A binder for this site on a cupin domain-containing protein from Roseobacteraceae faced a mixed chemical problem. The target's loops were rich in acidic side chains and in glycines that offer only backbone, while nonpolar Ile49 and Ile52 lay near a strand bearing Tyr62.

Target sequence: MKPWIKTGLMVAALATAAMSAQARNVLIENGPDGHPIVTPMPATSVDEIPDIGGLPNKRFLYGTIGGIESAVNVRFGRVEPYGYIAEHEGNSNYVLYVVRGSGSLVNTDGEGNEVSRYEFSAGDVITFRPYTMHYWENGGEVWEFIGVEQRDAQ

The starting design was an 88-residue minibinder that met the target with helices 1 and 4: MTIIEELENQTLESALRRMRRLLGRLGKDDAMKELEKYVANPSKENYEKIKKLGEKVAGEIKSEKKRELFEKFMKIILINFKDIYKKQ

Co-folded model of the target and the binder:
Amino acid sequence: MKPWIKTGLMVAALATAAMSAQARNVLIENGPDGHPIVTPMPATSVDEIPDIGGLPNKRFLYGTIGGIESAVNVRFGRVEPYGYIAEHEGNSNYVLYVVRGSGSLVNTDGEGNEVSRYEFSAGDVITFRPYTMHYWENGGEVWEFIGVEQRDAQ
Amino acid sequence: MTIIEELENQTLESALRRMRRLLGRLGKDDAMKELEKYVANPSKENYEKIKKLGEKVAGEIKSEKKRELFEKFMKIILINFKDIYKKQ
Repeated sequence: MKPWIKTGLMVAALATAAMSAQARNVLIENGPDGHPIVTPMPATSVDEIPDIGGLPNKRFLYGTIGGIESAVNVRFGRVEPYGYIAEHEGNSNYVLYVVRGSGSLVNTDGEGNEVSRYEFSAGDVITFRPYTMHYWENGGEVWEFIGVEQRDAQ
Repeated sequence: MTIIEELENQTLESALRRMRRLLGRLGKDDAMKELEKYVANPSKENYEKIKKLGEKVAGEIKSEKKRELFEKFMKIILINFKDIYKKQ
């Protein structure tokens, strides 16, 4: 059998791994001499979130990517094509920036009935006040967003 | 705390808020106070007390539509409450 086939597979695997390992997390703060230094931090990640309260999501990944202690959490979300985020509300102010993609934000009365709707697209900024019940329907493209969640709400 | 745990807590809080409105409309404030007492202390024992309370209250709700809504909120409460105490 041919060793170059193994070699070709190894090169493809390395290239894929290198591309997927580029995101870094760093902290900038003054060091002991009072000058800014770069400190590597643990990589951030997202998890698949299969449901909210037993109501199934569809192809939704979400996680914390940063924050300011005692002030905000910075979240990242990804919904694959035709994905869905089940009806829910937050208990704090939440600012959402649409990084890419488009879809539907459906606001509800908390009993599943639509009360208003917003068709979002990349570049949009959506601010949620606490206790605004909604669900999301993704379209045919990947949807990604950054959320900034107030930590001291209520 | 993981993001999943944060969402479980947030979802439980939301479901309790929705339940408070519903039970208030039904004139069942005592049931709501009892529910809140059990929810404040996550445990398998209190899970069973919440479940029994839910069965009792559901039997007292005459409107089919309101009973279904109550059972929906109770299911959410029980699922997330169970997930919380199982992680302690």

All structures and binding outcomes here were predicted by computer, not measured. Each trial made a change to the binder and was compared with the parent, the best design up to that point.

Ile3→Gln was predicted to be unfavorable for binding. On helix 1, the isoleucine had packed against target Asp47, Tyr62, Gly63 and Arg75. With glutamine the binder could not be placed reliably, perhaps because a polar amide covered that surface poorly.

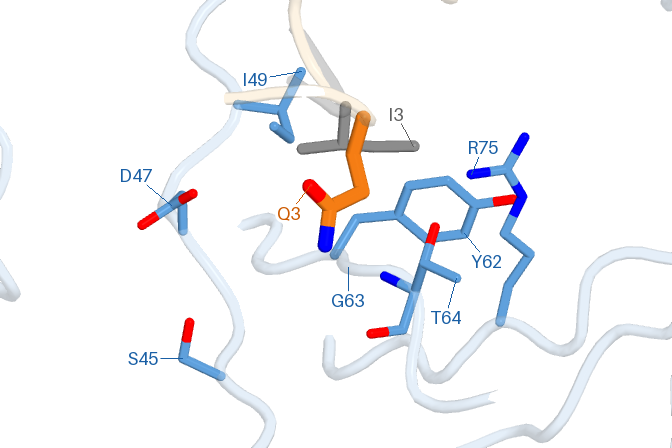
Ile3→Gln near target Asp47, Tyr62 and Arg75, with the old side chain gray, the new one orange and target residues blue. Only one of the repeated predictions is pictured each time, with dashes for its possible hydrogen bonds; the text goes by what most predictions agree on, which may be fewer bonds.

When Ile79→Met was modeled, the complex was essentially unaffected. Both side chains rested on target Gly54 from helix 4, suggesting that either nonpolar shape could cover the exposed backbone. Binder Thr11 gained contact with target Gly53, while binder Ile3 lost target Asp47. The parent was kept.

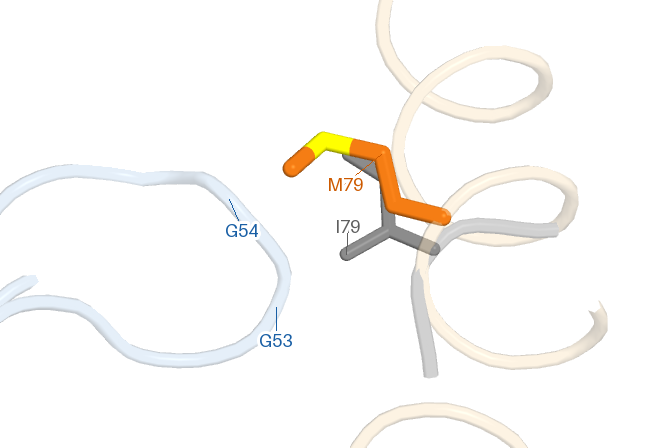
Ile79→Met beside target Gly53 and Gly54.

The predicted outcome of Arg17→Ile was a loss of binding. This helix 1 arginine had formed a salt bridge with target Glu89 and lain against target Tyr131. Isoleucine had no charge to pair with the carboxylate, and no dependable binding arrangement emerged.

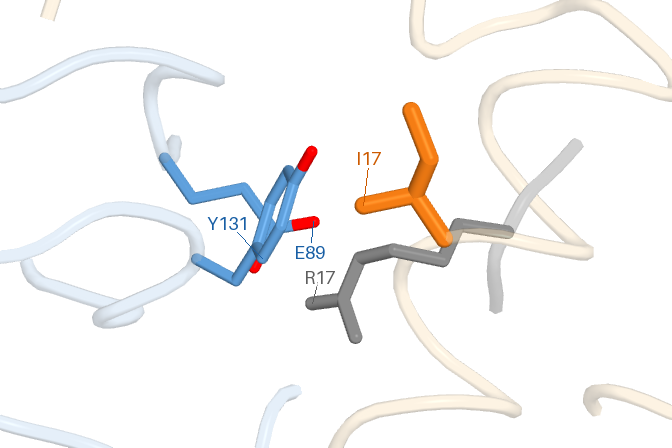
Arg17→Ile with target Glu89 and Tyr131.

Following Arg17→Thr, the modeled complex was less stable, and the binder's position was uncertain. Threonine could donate a hydrogen bond, but it was neutral and probably too short to replace arginine at target Glu89.

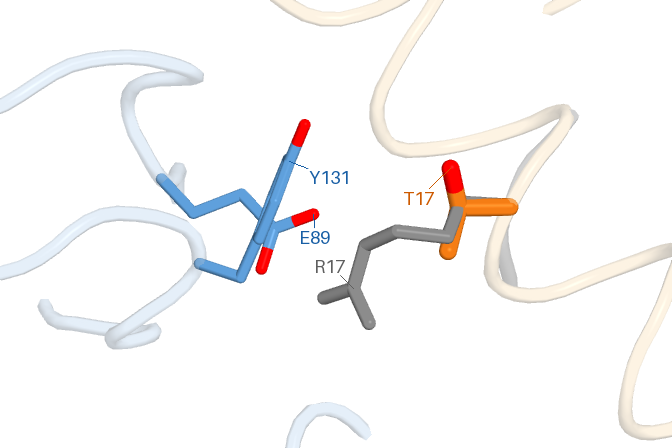
Arg17→Thr laid onto the parent's pose, with target Glu89 and Tyr131.

The Arg17→Leu variant's predicted affinity was lower than the parent's, again without a trustworthy placement. Leucine favors helices more than isoleucine or threonine does, so poor helix formation seemed a weaker explanation than the missing charge and reach.

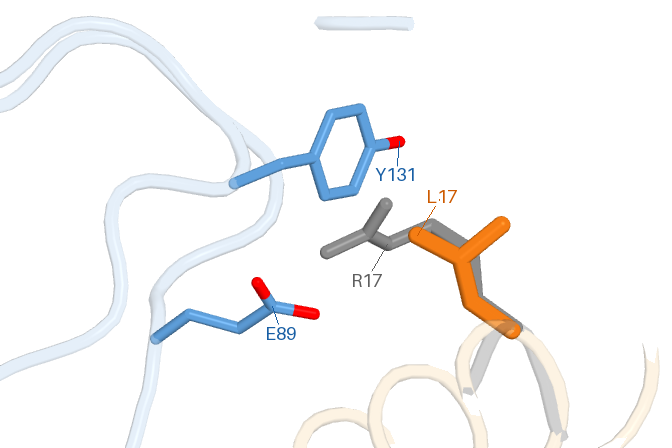
Arg17→Leu superimposed on the parent's pose, near target Glu89 and Tyr131.

Asn80→Lys was computed to be unfavorable for binding. The helix 4 asparagine had only grazed target Gly53, and the variant's docking was unresolved. A long, charged side chain may have sat badly against this glycine loop, though so faint a contact explained little.

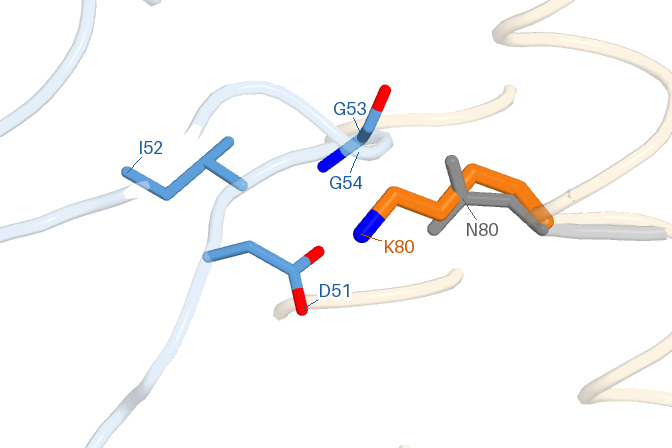
Asn80→Lys laid onto the parent's pose, beside target Asp51, Ile52, Gly53 and Gly54.

When Ile76→Ser was modeled, the complex was destabilized and its geometry became doubtful. The isoleucine had packed on target Gly53 from helix 4. Glycine lets a bulky neighbor approach the backbone closely, and small, polar serine presumably left that space unfilled.

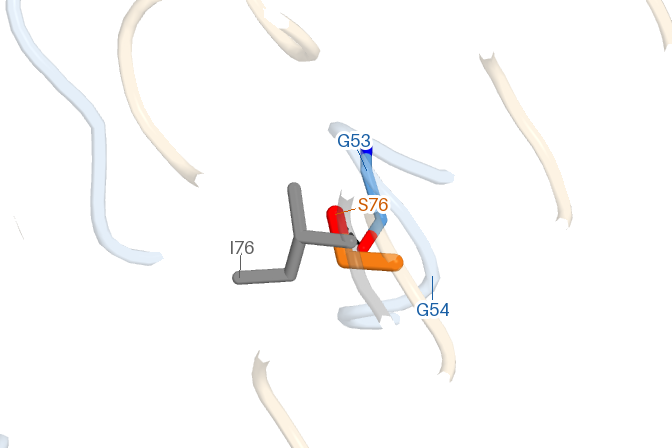
Ile76→Ser facing target Gly53 and Gly54.

Ile3→Thr brought a predicted loss of binding, with no clear docking position. Threonine kept isoleucine's branching but was smaller and carried a hydroxyl. Together with the glutamine result, this suggested that the patch around target Tyr62 preferred nonpolar bulk.

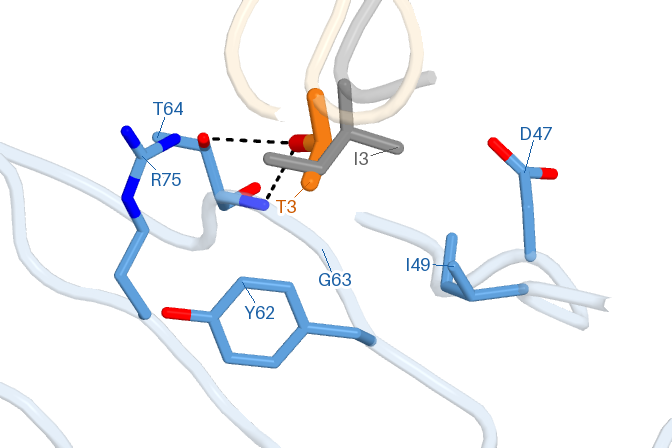
Ile3→Thr among target Asp47, Ile49, Tyr62 and Arg75.

Following Arg17→Ser, the computed complex was less stable and could not be pinned down. Serine offered neither a charge for target Glu89 nor a long side chain for target Tyr131. Polar and nonpolar substitutes had now fared alike, so the original design remained the parent.

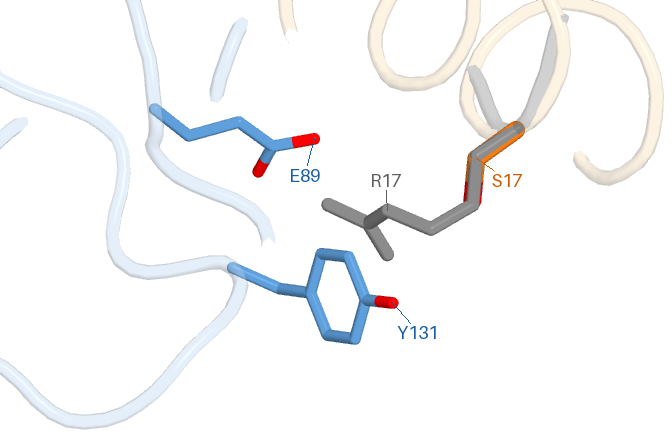
Arg17→Ser overlaid on the parent's pose, with target Glu89 and Tyr131.

The Lys66→Asp variant's predicted affinity was higher than the parent's. Neither residue at this helix 4 position touched the target consistently. Binder Glu13 gained a hydrogen bond to target Tyr131, but the contacts did not show how the distant charge reversal helped. This variant became the parent.

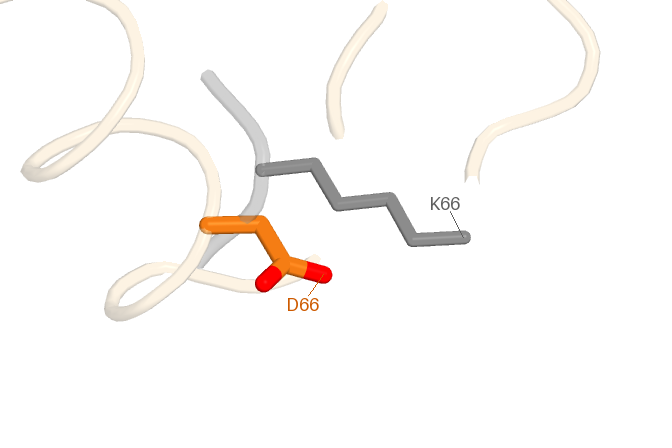
Lys66→Asp, with no target residue near enough to be drawn.

Ser14→His was predicted to be strongly unfavorable for binding. The helix 1 serine had nestled against target Glu89 and hydrogen-bonded to it. Histidine can also form hydrogen bonds, but its ring was probably too large for the gap, and the variant found no convincing fit.

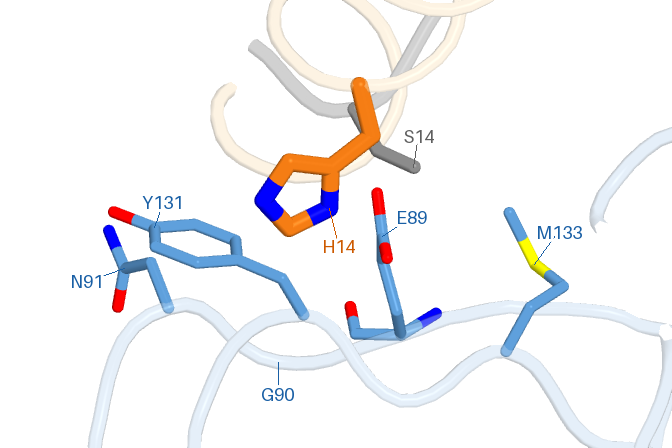
Ser14→His near target Glu89, Asn91, Tyr131 and Met133.

When Asn80→Val was modeled, the complex was greatly stabilized. Valine brushed target Ile52 as well as Gly53. Elsewhere, binder Ile4, Gln10 and Arg18 gained packing on target Pro50, Glu89 and Gly110, respectively, while binder Lys72 lost its salt bridge to target Glu87. A compact nonpolar residue may have let the binder settle against the loop better than asparagine or lysine did, although valine's own light contacts hardly explained so large a gain. The new parent carried Lys66→Asp + Asn80→Val.

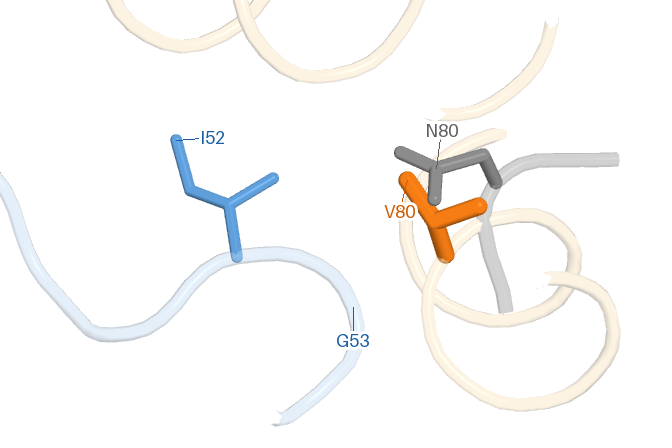
Asn80→Val beside target Ile52 and Gly53.

The predicted outcome of Phe73→Tyr was no real change in binding. The helix 4 phenylalanine had skimmed target Gly110 and Glu111, whereas tyrosine hydrogen-bonded to the Gly110 backbone. Binder Arg18 gave up its own bond to that backbone and its salt bridge to target Glu87, turning to target Glu89 and the Asp109 backbone. Binder Gln10 also lost its packing on target Glu89. The new hydroxyl apparently reshuffled partners without net benefit, and the parent stayed.

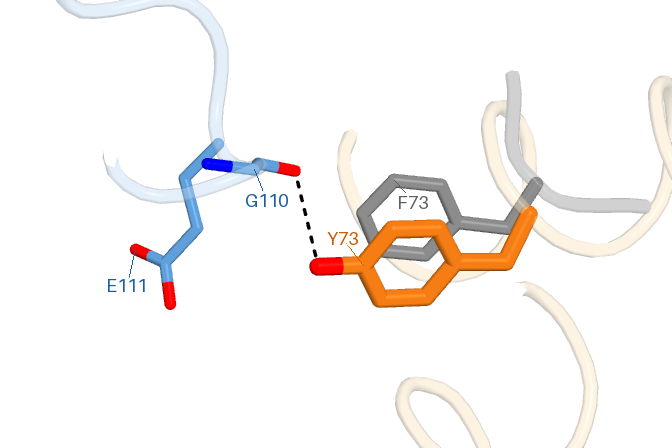
Phe73→Tyr next to target Gly110 and Glu111.

Following Ile4→Val, the modeled complex was about equally stable. Both residues packed on target Pro50 from helix 1, so isoleucine's extra carbon seemed dispensable. The change was not carried forward.

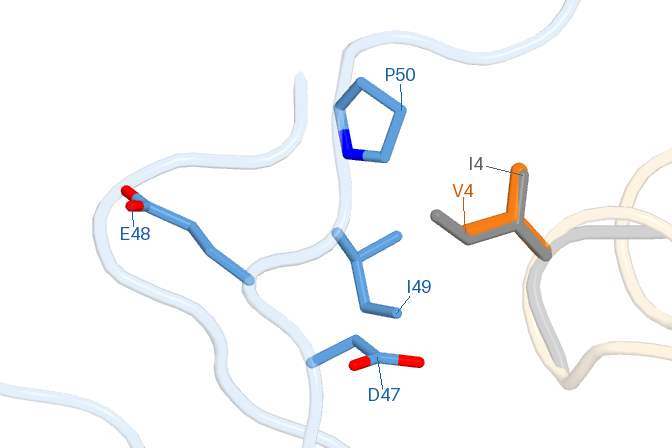
Ile4→Val along the target loop from Asp47 to Pro50.

The Thr11→Trp variant's predicted affinity was lower than the parent's. Tryptophan kept this helix 1 position's contact with target Ile52 and also reached target Ala86 and His88, while binder Gln10 gained contacts with the target's Glu89 backbone and Gly90. However, binder Arg18 lost its hydrogen bond to target Gly110, and binder Ile79 left target Gly54. The large ring may have wedged these parts of the interface apart.

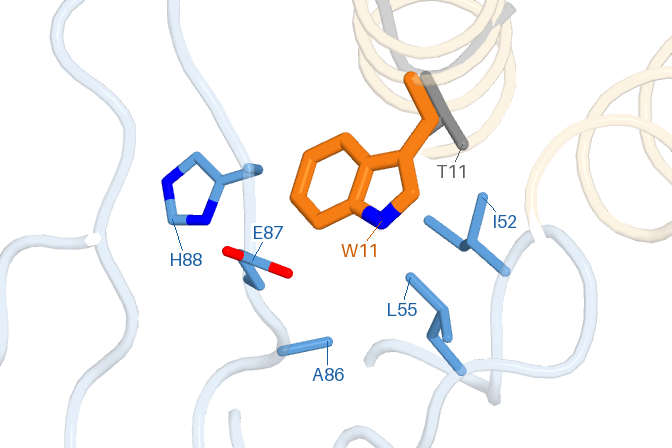
Thr11→Trp among target Ile52, Leu55, Ala86 and His88.

Leu7→Glu was computed to be strongly unfavorable for binding. The helix 1 leucine had packed on target Ile49, Ile52 and Tyr62. In a shifted pose, glutamate instead formed salt bridges with target Arg75 and Arg151, close to the like charge of target Glu149. Binder Ile3 and Ile4 lost target Asp47 and Pro50, and binder Gln10 slid from target Glu89 toward Gly90 and Asn91. The new ion pairs apparently could not repay the lost hydrophobic packing.

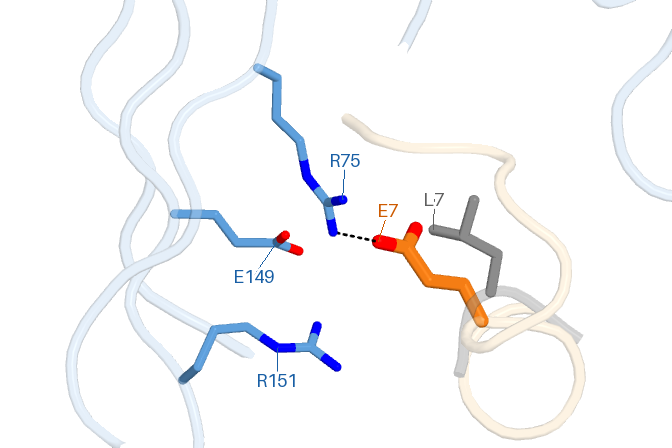
Leu7→Glu with the parent laid onto the new pose, near target Arg75, Glu149 and Arg151.

The best design overall carried Lys66→Asp + Asn80→Val and was predicted to bind far better than the start, with a confidently modeled interface: MTIIEELENQTLESALRRMRRLLGRLGKDDAMKELEKYVANPSKENYEKIKKLGEKVAGEIKSEKDRELFEKFMKIILIVFKDIYKKQ

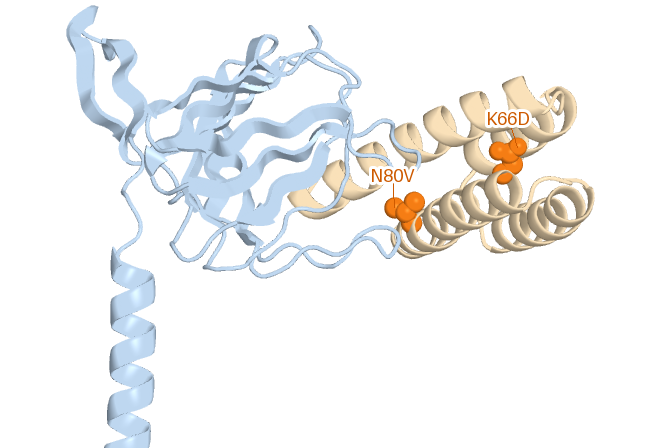
The whole final complex, with the target pale blue, the binder pale orange and the changed side chains Asp66 and Val80 as orange spheres.

The predictions favored a binder whose helix 1 matched both kinds of target surface. Nonpolar Ile3 and Leu7 covered the patch around target Ile49 and Tyr62, and either isoleucine or valine served at binder position 4. Further along, small Ser14 and long, cationic Arg17 engaged target Glu89. Binder Arg18 and Arg25 paired with target Glu87 and Glu111 in the final model, though neither was varied.

On helix 4, the predictions favored nonpolar side chains along the target loop from Ile52 to Leu55: isoleucine at binder position 76, isoleucine or methionine at 79, and valine at 80. Aspartate was preferred at 66 for unclear reasons. They disfavored polar or charged replacements at binder positions 3, 7 and 76, lysine at 80, neutral residues at 17, and large rings at 11 or 14, even when a change brought new contacts of its own.